# Nanobody mutations at the interface with mouse Tldc2

The target is mouse TLD domain-containing protein 2 (Tldc2).

Target sequence: MEDTLSGEEGEEEEEEEPAPAPAPQDPVEPQLTEASQVLGASEIKQLSLHLPPRVTGHPWSLVFCTSRDGFSLRRLYRQMEGHSGPVLLLLRDQDGQMFGAFSSSAIRLSKGFYGTGETFLFSFSPQLKVFKWTGHNSFFVKGDLDSLMMGSGSGQFGLWLDGDLYHGGSYPCATFNNEVLARREQFCIKELEAWVLS

Starting nanobody, numbered sequentially along the chain: EVQLLESGGGEVQPGGSLRLSCAASGFTFSDYEISWYRQAPGKQREWVSTIHSGGSTHYAESVKGRFTISRDNAKNTLYLQMSSLRAEDTAVYYCATEEYTLSGSTMVLTNYWGQGTLVTVKP

Backbone model:
């Protein structure tokens, strides 16, 4: 299905033919404001192909990372204030596995689940797998003081992060029909980065 | 209402040791994570170490194996034991925490910082 958002800037101008739909001219690689310590250039390129069109052409701005800002979920929420998203969470665990999530909106404290079906989970093992919304529920993101959850159903979370941003877990869940994102269901985070794509 | 007061800074020779303290008041110390940060003049503040309420600890790579964070919940005091000090450790050291309050249905996060204590490692 073609993207209706491509018409946002008056693509009906008389001089321009229908050919200048912007999707085919998108940059091949995203522009990061600084180097990622989690993903290399190949992984960034692969992941960028799965992002929704509305973030195409926007730089990725690093707003939080554990090595710079500390291992603290509460610090992550603080650094997210003032941002509306969307957000990429990039993780590397104790086994060197790379995985994470795209959130349609900023990571924040919440009383319940929020977000949209643009939200997805992903892993590299070593090939990229993207786990998109199944349509079975709307349990995208929930931010508690001492845990962050993405994806739910059947009593388990697709991605779960403890308040120390060191301990986490991943289980198959109804929201994304994902595989376990890391090599093990319980993992320790070596680096977590949060990037805003707006 | 929240107050954090660092002490224990001073001059030290390279390879030396120093112990910083942070006296805390105005909140339930044992329920909160507390961190050390440092800032050299003219540079950005950088994270050094965090201790969580459950006792888990984490360190910046530049200080791992040389610094030890600890807390004494009975005395409402945070500590940083520094050893094998180097010239690049020269900075003002701050303790910091974040208080969470509920205002109606909105969670509000407020950062609190101490005034800092100067550590100078002589060249």
């Amino acid at each position: 299905m073609e993207d209706t958002l491509s018409g946002e800037e008056g693509e009906e101008e008389e001089e321009e033919e229908p050919a200048p739909a912007p999707a085919p001219q998108d940059p091949v690689e995203p522009q990061l404001t600084e180097a990622s310590q989690v993903l290399g250039a190949s992984e960034i390129k692969q992941l960028s192909l799965h992002l929704p069109p509305r973030v195409t052409g926007h730089p990725w701005s690093l707003v939080f990372c554990t090595s710079r800002d500390g291992f603290s979920l509460r610090r992550l929420y603080r650094q997210m204030e003032g941002h509306s998203g969307p957000v990429l969470l990039l993780l590397r665990d104790q086994d060197g596995q790379m995985f994470g999530a795209f959130s349609s909106s900023a990571i924040r404290l919440s009383k319940g689940f929020y977000g949209t079906g643009e939200t997805f989970l992903f892993s590299f093992s070593p090939q990229l797998k993207v786990f998109k919304w199944t349509g079975h529920n709307s349990f995208f993101v929930k931010g508690d003081l001492d845990s962050l959850m993405m994806g739910s159903g059947s009593g388990q979370f697709g991605l779960w992060l403890d308040g120390d941003l060191y301990h986490g877990g991943s289980y198959p869940c109804a929201t994304f029909n994902n595989e376990v994102l890391a090599r093990r269901e319980q993992f320790c985070i070596k680096e977590l980065e949060a990037w805003v794509l707006s | 209402e929240v107050q954090l007061l660092e002490s224990g800074g001073g001059e030290v020779q390279p390879g030396g040791s120093l112990r910083l303290s942070c006296a805390a008041s105005g909140f339930t110390f044992s329920d909160y994570e507390i961190s050390w940060y440092r800032q050299a003049p003219g540079k950005q503040r950088e994270w050094v170490s965090t201790i969580h309420s459950g006792g888990s600890t984490h360190y910046a790579e530049s200080v791992k194996g040389r610094f030890t964070i600890s807390r004494d919940n009975a005395k409402n005091t945070l500590y940083l034991q520094m050893s094998s000090l180097r010239a690049e450790d020269t900075a003002v050291y701050y303790c910091a925490t974040e208080e969470y309050t509920l205002s109606g249905s909105t969670m509000v996060l407020t950062n609190y910082w101490g005034q800092g204590t100067l550590v100078t490692v002589k060249p």

All structures and binding effects here are computed rather than measured, and may be mistaken.

## CDR2 and the base of CDR3

Q: What would you expect H52Y, in the binder's CDR2, to do to binding strength?

A: It is predicted to strengthen binding greatly over the starting design. H52 hydrogen-bonds to the backbone of target F71 and rests against target S72 and D164. Tyrosine keeps the bond and the D164 contact but leaves S72. Three framework contacts also appear: binder Y37 packs against target D69, binder W113 meets target R75, and binder W47 forms a backbone hydrogen bond with target R68. The longer side chain may let the whole nanobody settle more closely. This design becomes the reference, the best so far, on which further mutations are made and judged.

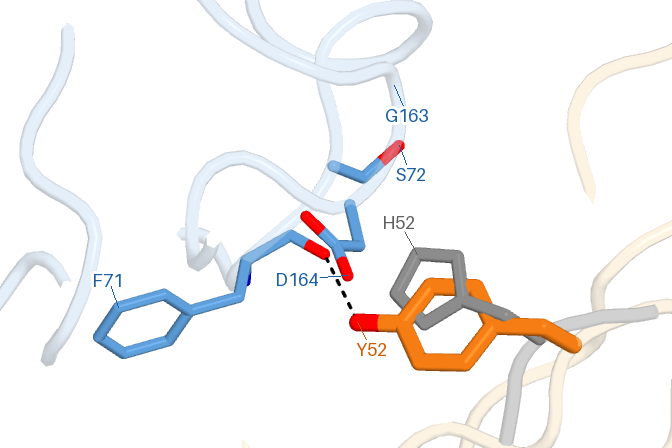
H52Y beside target F71, S72, G163 and D164, with the old side chain gray, the new one orange and target residues blue. In every panel, a dashed line is a polar contact in that particular model; the description keeps to bonds found in a majority of the models.

Q: Does E98S, in CDR3, weaken or strengthen the binder's grip?

A: It weakens the predicted grip severely. E98 lies against target R75 and forms a salt bridge with it, whereas the serine design cannot be placed reliably on the target. Losing the negative charge is a likely cause, and the reference keeps E98.

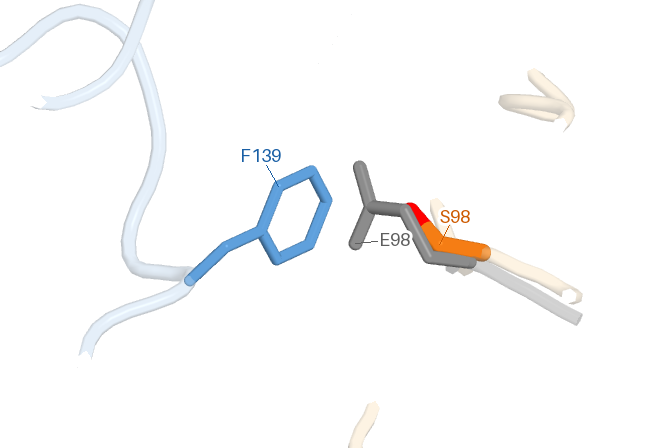
E98S with target F139, the old binder overlaid on the new pose.

Q: Would the E98N design bind less well than the reference?

A: Yes, it is expected to bind far less well, and it is set aside. No dependable binding position emerges. Asparagine can form hydrogen bonds, but like serine it is neutral, which suggests that polarity alone cannot replace the salt bridge to target R75.

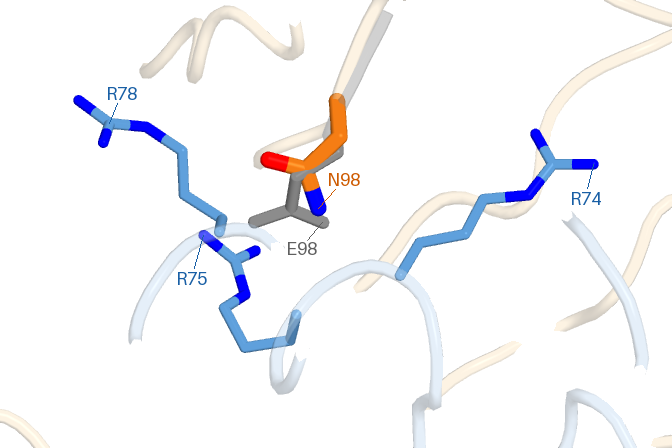
E98N with target R74, R75 and R78.

Q: Is it correct to say that the Y52F design outperforms the reference?

A: No, it is predicted to fall far short, so Y52 stays. Phenylalanine keeps the ring but lacks the hydroxyl, leaving its side chain unable to hydrogen-bond to the backbone of target F71. That bond probably matters, though the new complex is too uncertain to confirm it.

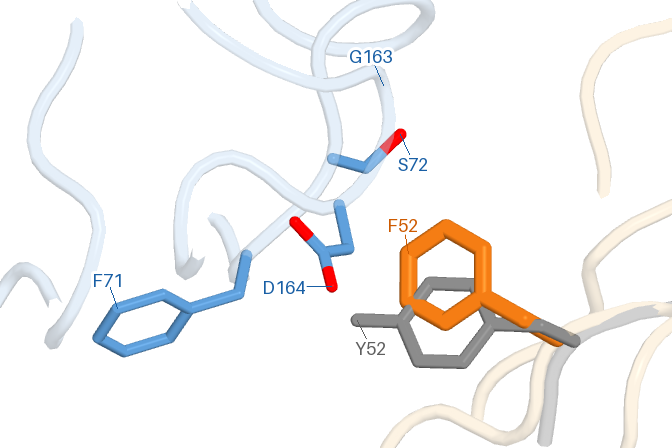
Y52F with target F71, S72, G163 and D164.

Q: What impact does E98D have on binding strength?

A: Predicted binding strength increases, and D98 enters the reference. Aspartate keeps both the packing and the salt bridge that glutamate makes with target R75, so the contacts do not explain the gain. One possibility is that a shorter acid gives up less freedom of movement when it pairs with arginine.

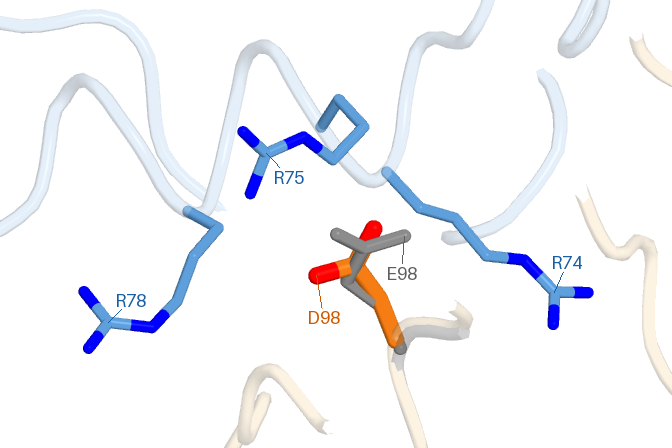
E98D with target R74, R75 and R78.

## Packing contacts in CDR2 and CDR3

Q: Is complex formation favored or disfavored by H58V in CDR2 together with L109V in CDR3?

A: It is strongly disfavored in the prediction, and neither mutation is kept. In the reference, binder H58 lies against target F71 and Y166, while binder L109 meets target R74, Y77 and the target's own L109. With both valines, the binder's placement is uncertain. Valine may be too short for either surface, but the two effects cannot be separated.

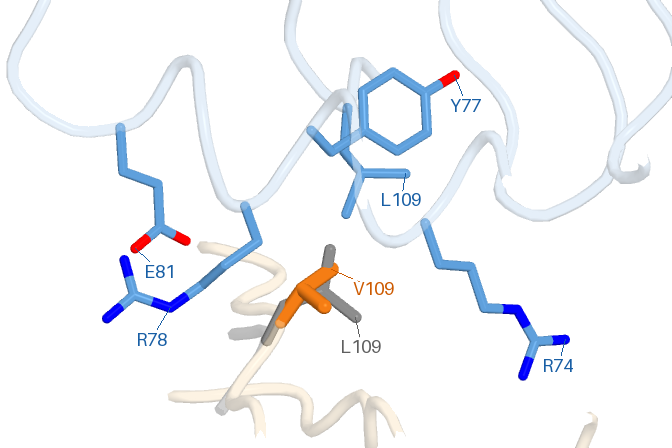
Binder L109V with target R74, Y77, R78, E81 and L109.

Q: What, if anything, would you expect Y52W to do to binding?

A: It probably weakens binding a great deal, according to the prediction, and Y52 is retained. The tryptophan design yields no trustworthy arrangement to inspect. Its side chain can donate a hydrogen bond, but the larger ring and differently placed donor may not fit where tyrosine meets target F71 and D164.

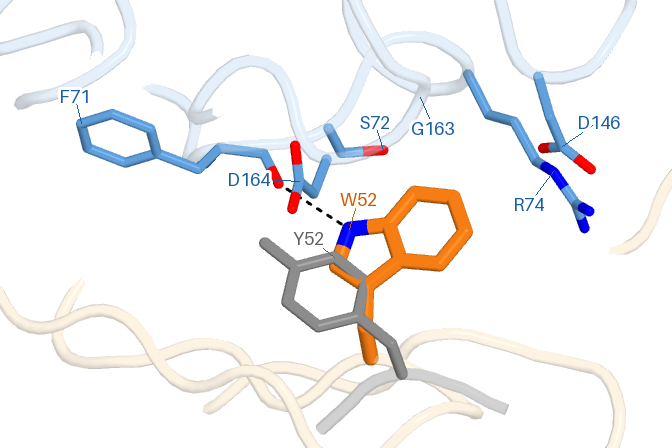
Y52W with target F71, S72, R74, D146, G163 and D164.

Q: Do the CDR3 mutations M107E and L109I together loosen or tighten the grip?

A: They tighten the modelled grip, and both join the reference. Binder E107 touches target L109, as methionine does. Binder I109 keeps leucine's contacts with target R74, Y77 and L109 and adds R78, while binder Q44 loses contact with target R68. Isoleucine's branching may suit this largely helical surface, although neither mutation can be credited alone.

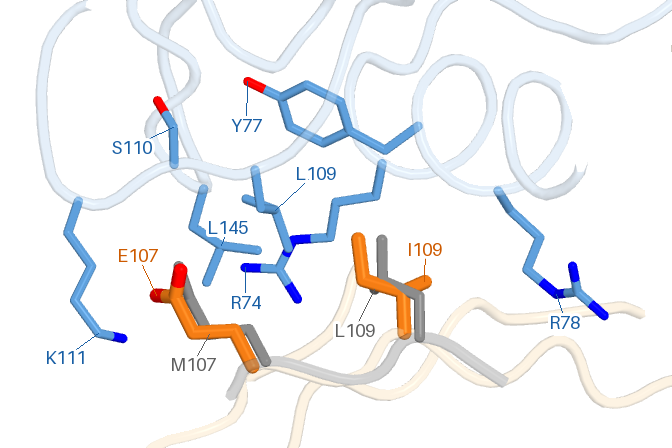
Binder M107E and L109I with target R74, Y77, R78, L109, S110, K111 and L145.

## The target's arginine-rich helix and nearby loops

Q: Would N111E, in CDR3, make the design bind less well than the reference?

A: No, it is predicted to bind about as well, and the reference is unchanged. N111 hydrogen-bonds to target R75 and leans on target R78. Glutamate keeps that packing and forms salt bridges with both. Elsewhere, binder Y32, Q44 and W47 gain contacts with target R74, R68 and S67 respectively, while binder I109 loses target R74. The cost of drawing charged groups out of water may offset the new bridges.

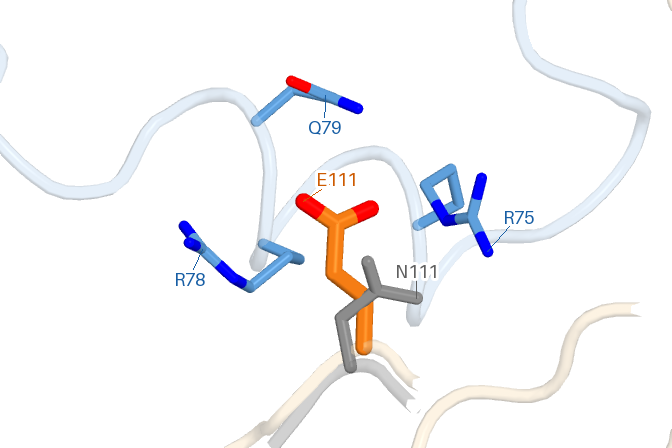
N111E with target R75, R78 and Q79.

Q: Is it fair to say that Y52N improves on the reference?

A: No, its computed binding is far poorer, and Y52 stays. The model cannot settle on how this design binds. Asparagine has a hydrogen-bond donor, but it may lack the reach and ring surface with which tyrosine engages target F71 and D164.

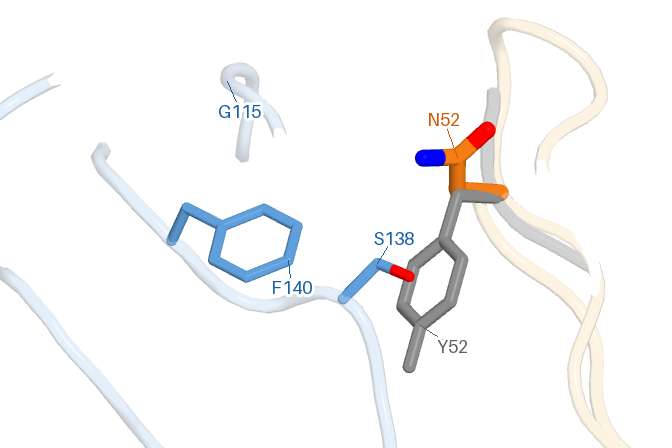
Y52N with target G115, S138 and F140, the old binder overlaid on the new pose.

Q: How does N111S affect binding strength?

A: Computed binding strength increases, and S111 is carried forward. Serine gives up asparagine's hydrogen bond to target R75 and only grazes R75 and R78, while binder Q44 regains target R68. The local contacts do not account for the gain. Perhaps a small residue leaves the arginines room to sit well against binder D98 and I109.

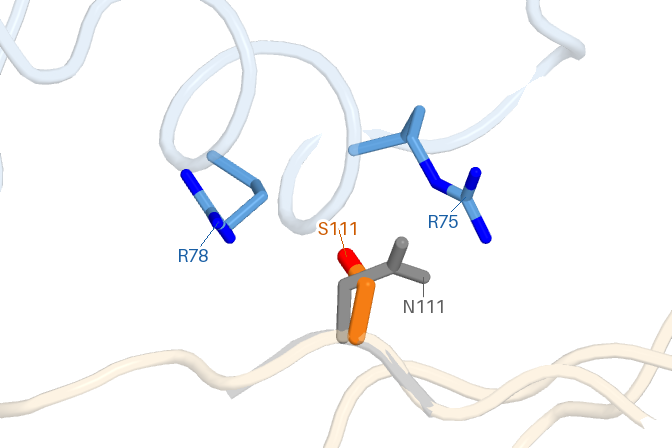
N111S with target R75 and R78.

Q: Does E107I favor or disfavor complex formation?

A: Neither: predicted binding is essentially unaffected, so E107 stays. Both side chains rest against target L109, suggesting that the charge is not essential here. Binder R45 gains a salt bridge to target D69, binder W47 a backbone hydrogen bond to target S67, and binder Y100 a contact with target R74, without a clear net benefit.

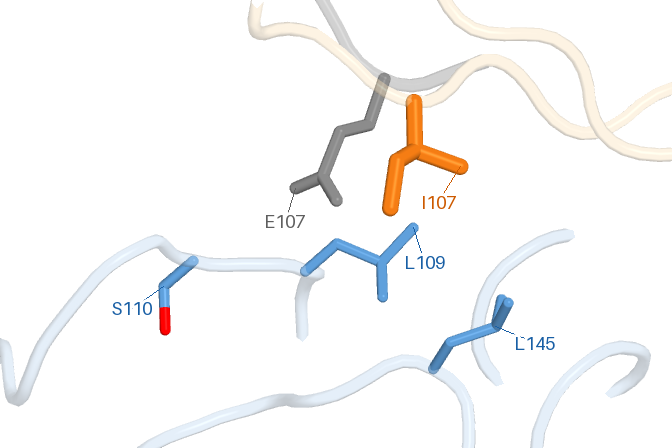
E107I with target L109, S110 and L145.

Q: What would you expect I109D to do to the strength of binding?

A: It is predicted to weaken binding sharply, and I109 is kept. Aspartate trades isoleucine's packing against target R74, Y77, R78 and L109 for a salt bridge to R78. The wider interface shifts too: binder Y37, R45 and Y100 gain contacts with target R75, D69 and R74, but binder Q44, Y100 and W113 lose those with target R68, L145 and R75. Despite the nearby arginines, this position seems to need a nonpolar side chain.

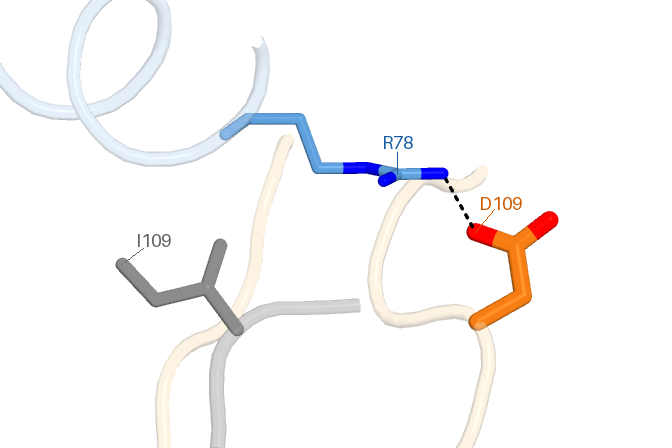
I109D with target R78, the old binder overlaid on the new pose.

Q: Does S111Y weaken or strengthen the binder's hold?

A: It greatly weakens the modelled hold, so S111 remains. Tyrosine presses against target R75, which serine only brushes, and binder W113 loses its contact there. Binder I109 gains a backbone hydrogen bond to target R78 but loses target R74. The bulky ring may crowd out more useful packing.

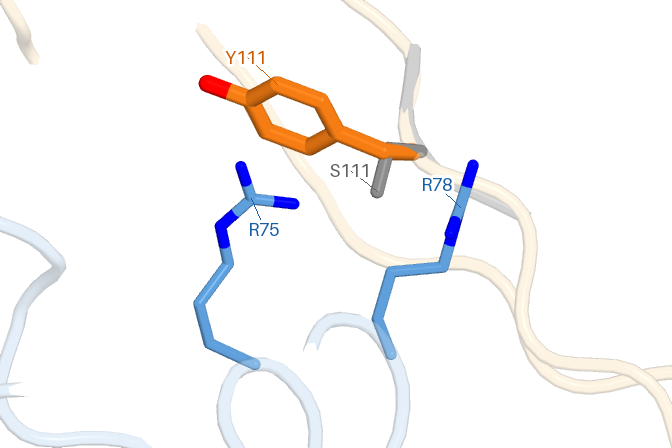
S111Y with target R75 and R78.

## The whole interface

The best design carries H52Y, E98D, M107E, L109I and N111S. It is predicted to bind far better than the start, with a confidently modelled interface.

Final sequence: EVQLLESGGGEVQPGGSLRLSCAASGFTFSDYEISWYRQAPGKQREWVSTIYSGGSTHYAESVKGRFTISRDNAKNTLYLQMSSLRAEDTAVYYCATDEYTLSGSTEVITSYWGQGTLVTVKP

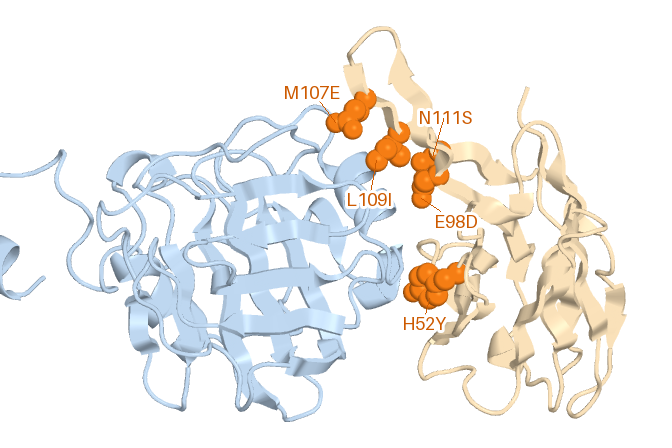
The final complex, with the target pale blue, the binder pale orange and side chains that differ from the start as orange spheres.

The predictions favor tyrosine at binder position 52 to bond with the backbone of target F71, and an acid at 98, preferably aspartate, to pair with target R75. At binder 109 they favor a hydrophobic side chain such as isoleucine, lying against the target helix around Y77. A small serine does best at binder 111, while 107 accepts glutamate or isoleucine about equally.

Binder E33, Y37, W47 and H58 support the interface around target R68 to S72, and binder Y100 meets target L109 and L145, though none of these is tested alone.

The predictions argue against serine or asparagine at binder 98, phenylalanine, tryptophan or asparagine at 52, aspartate at 109, a bulky ring at 111, and paired valines at 58 and 109. An extra salt bridge is not enough by itself to improve predicted binding to this target.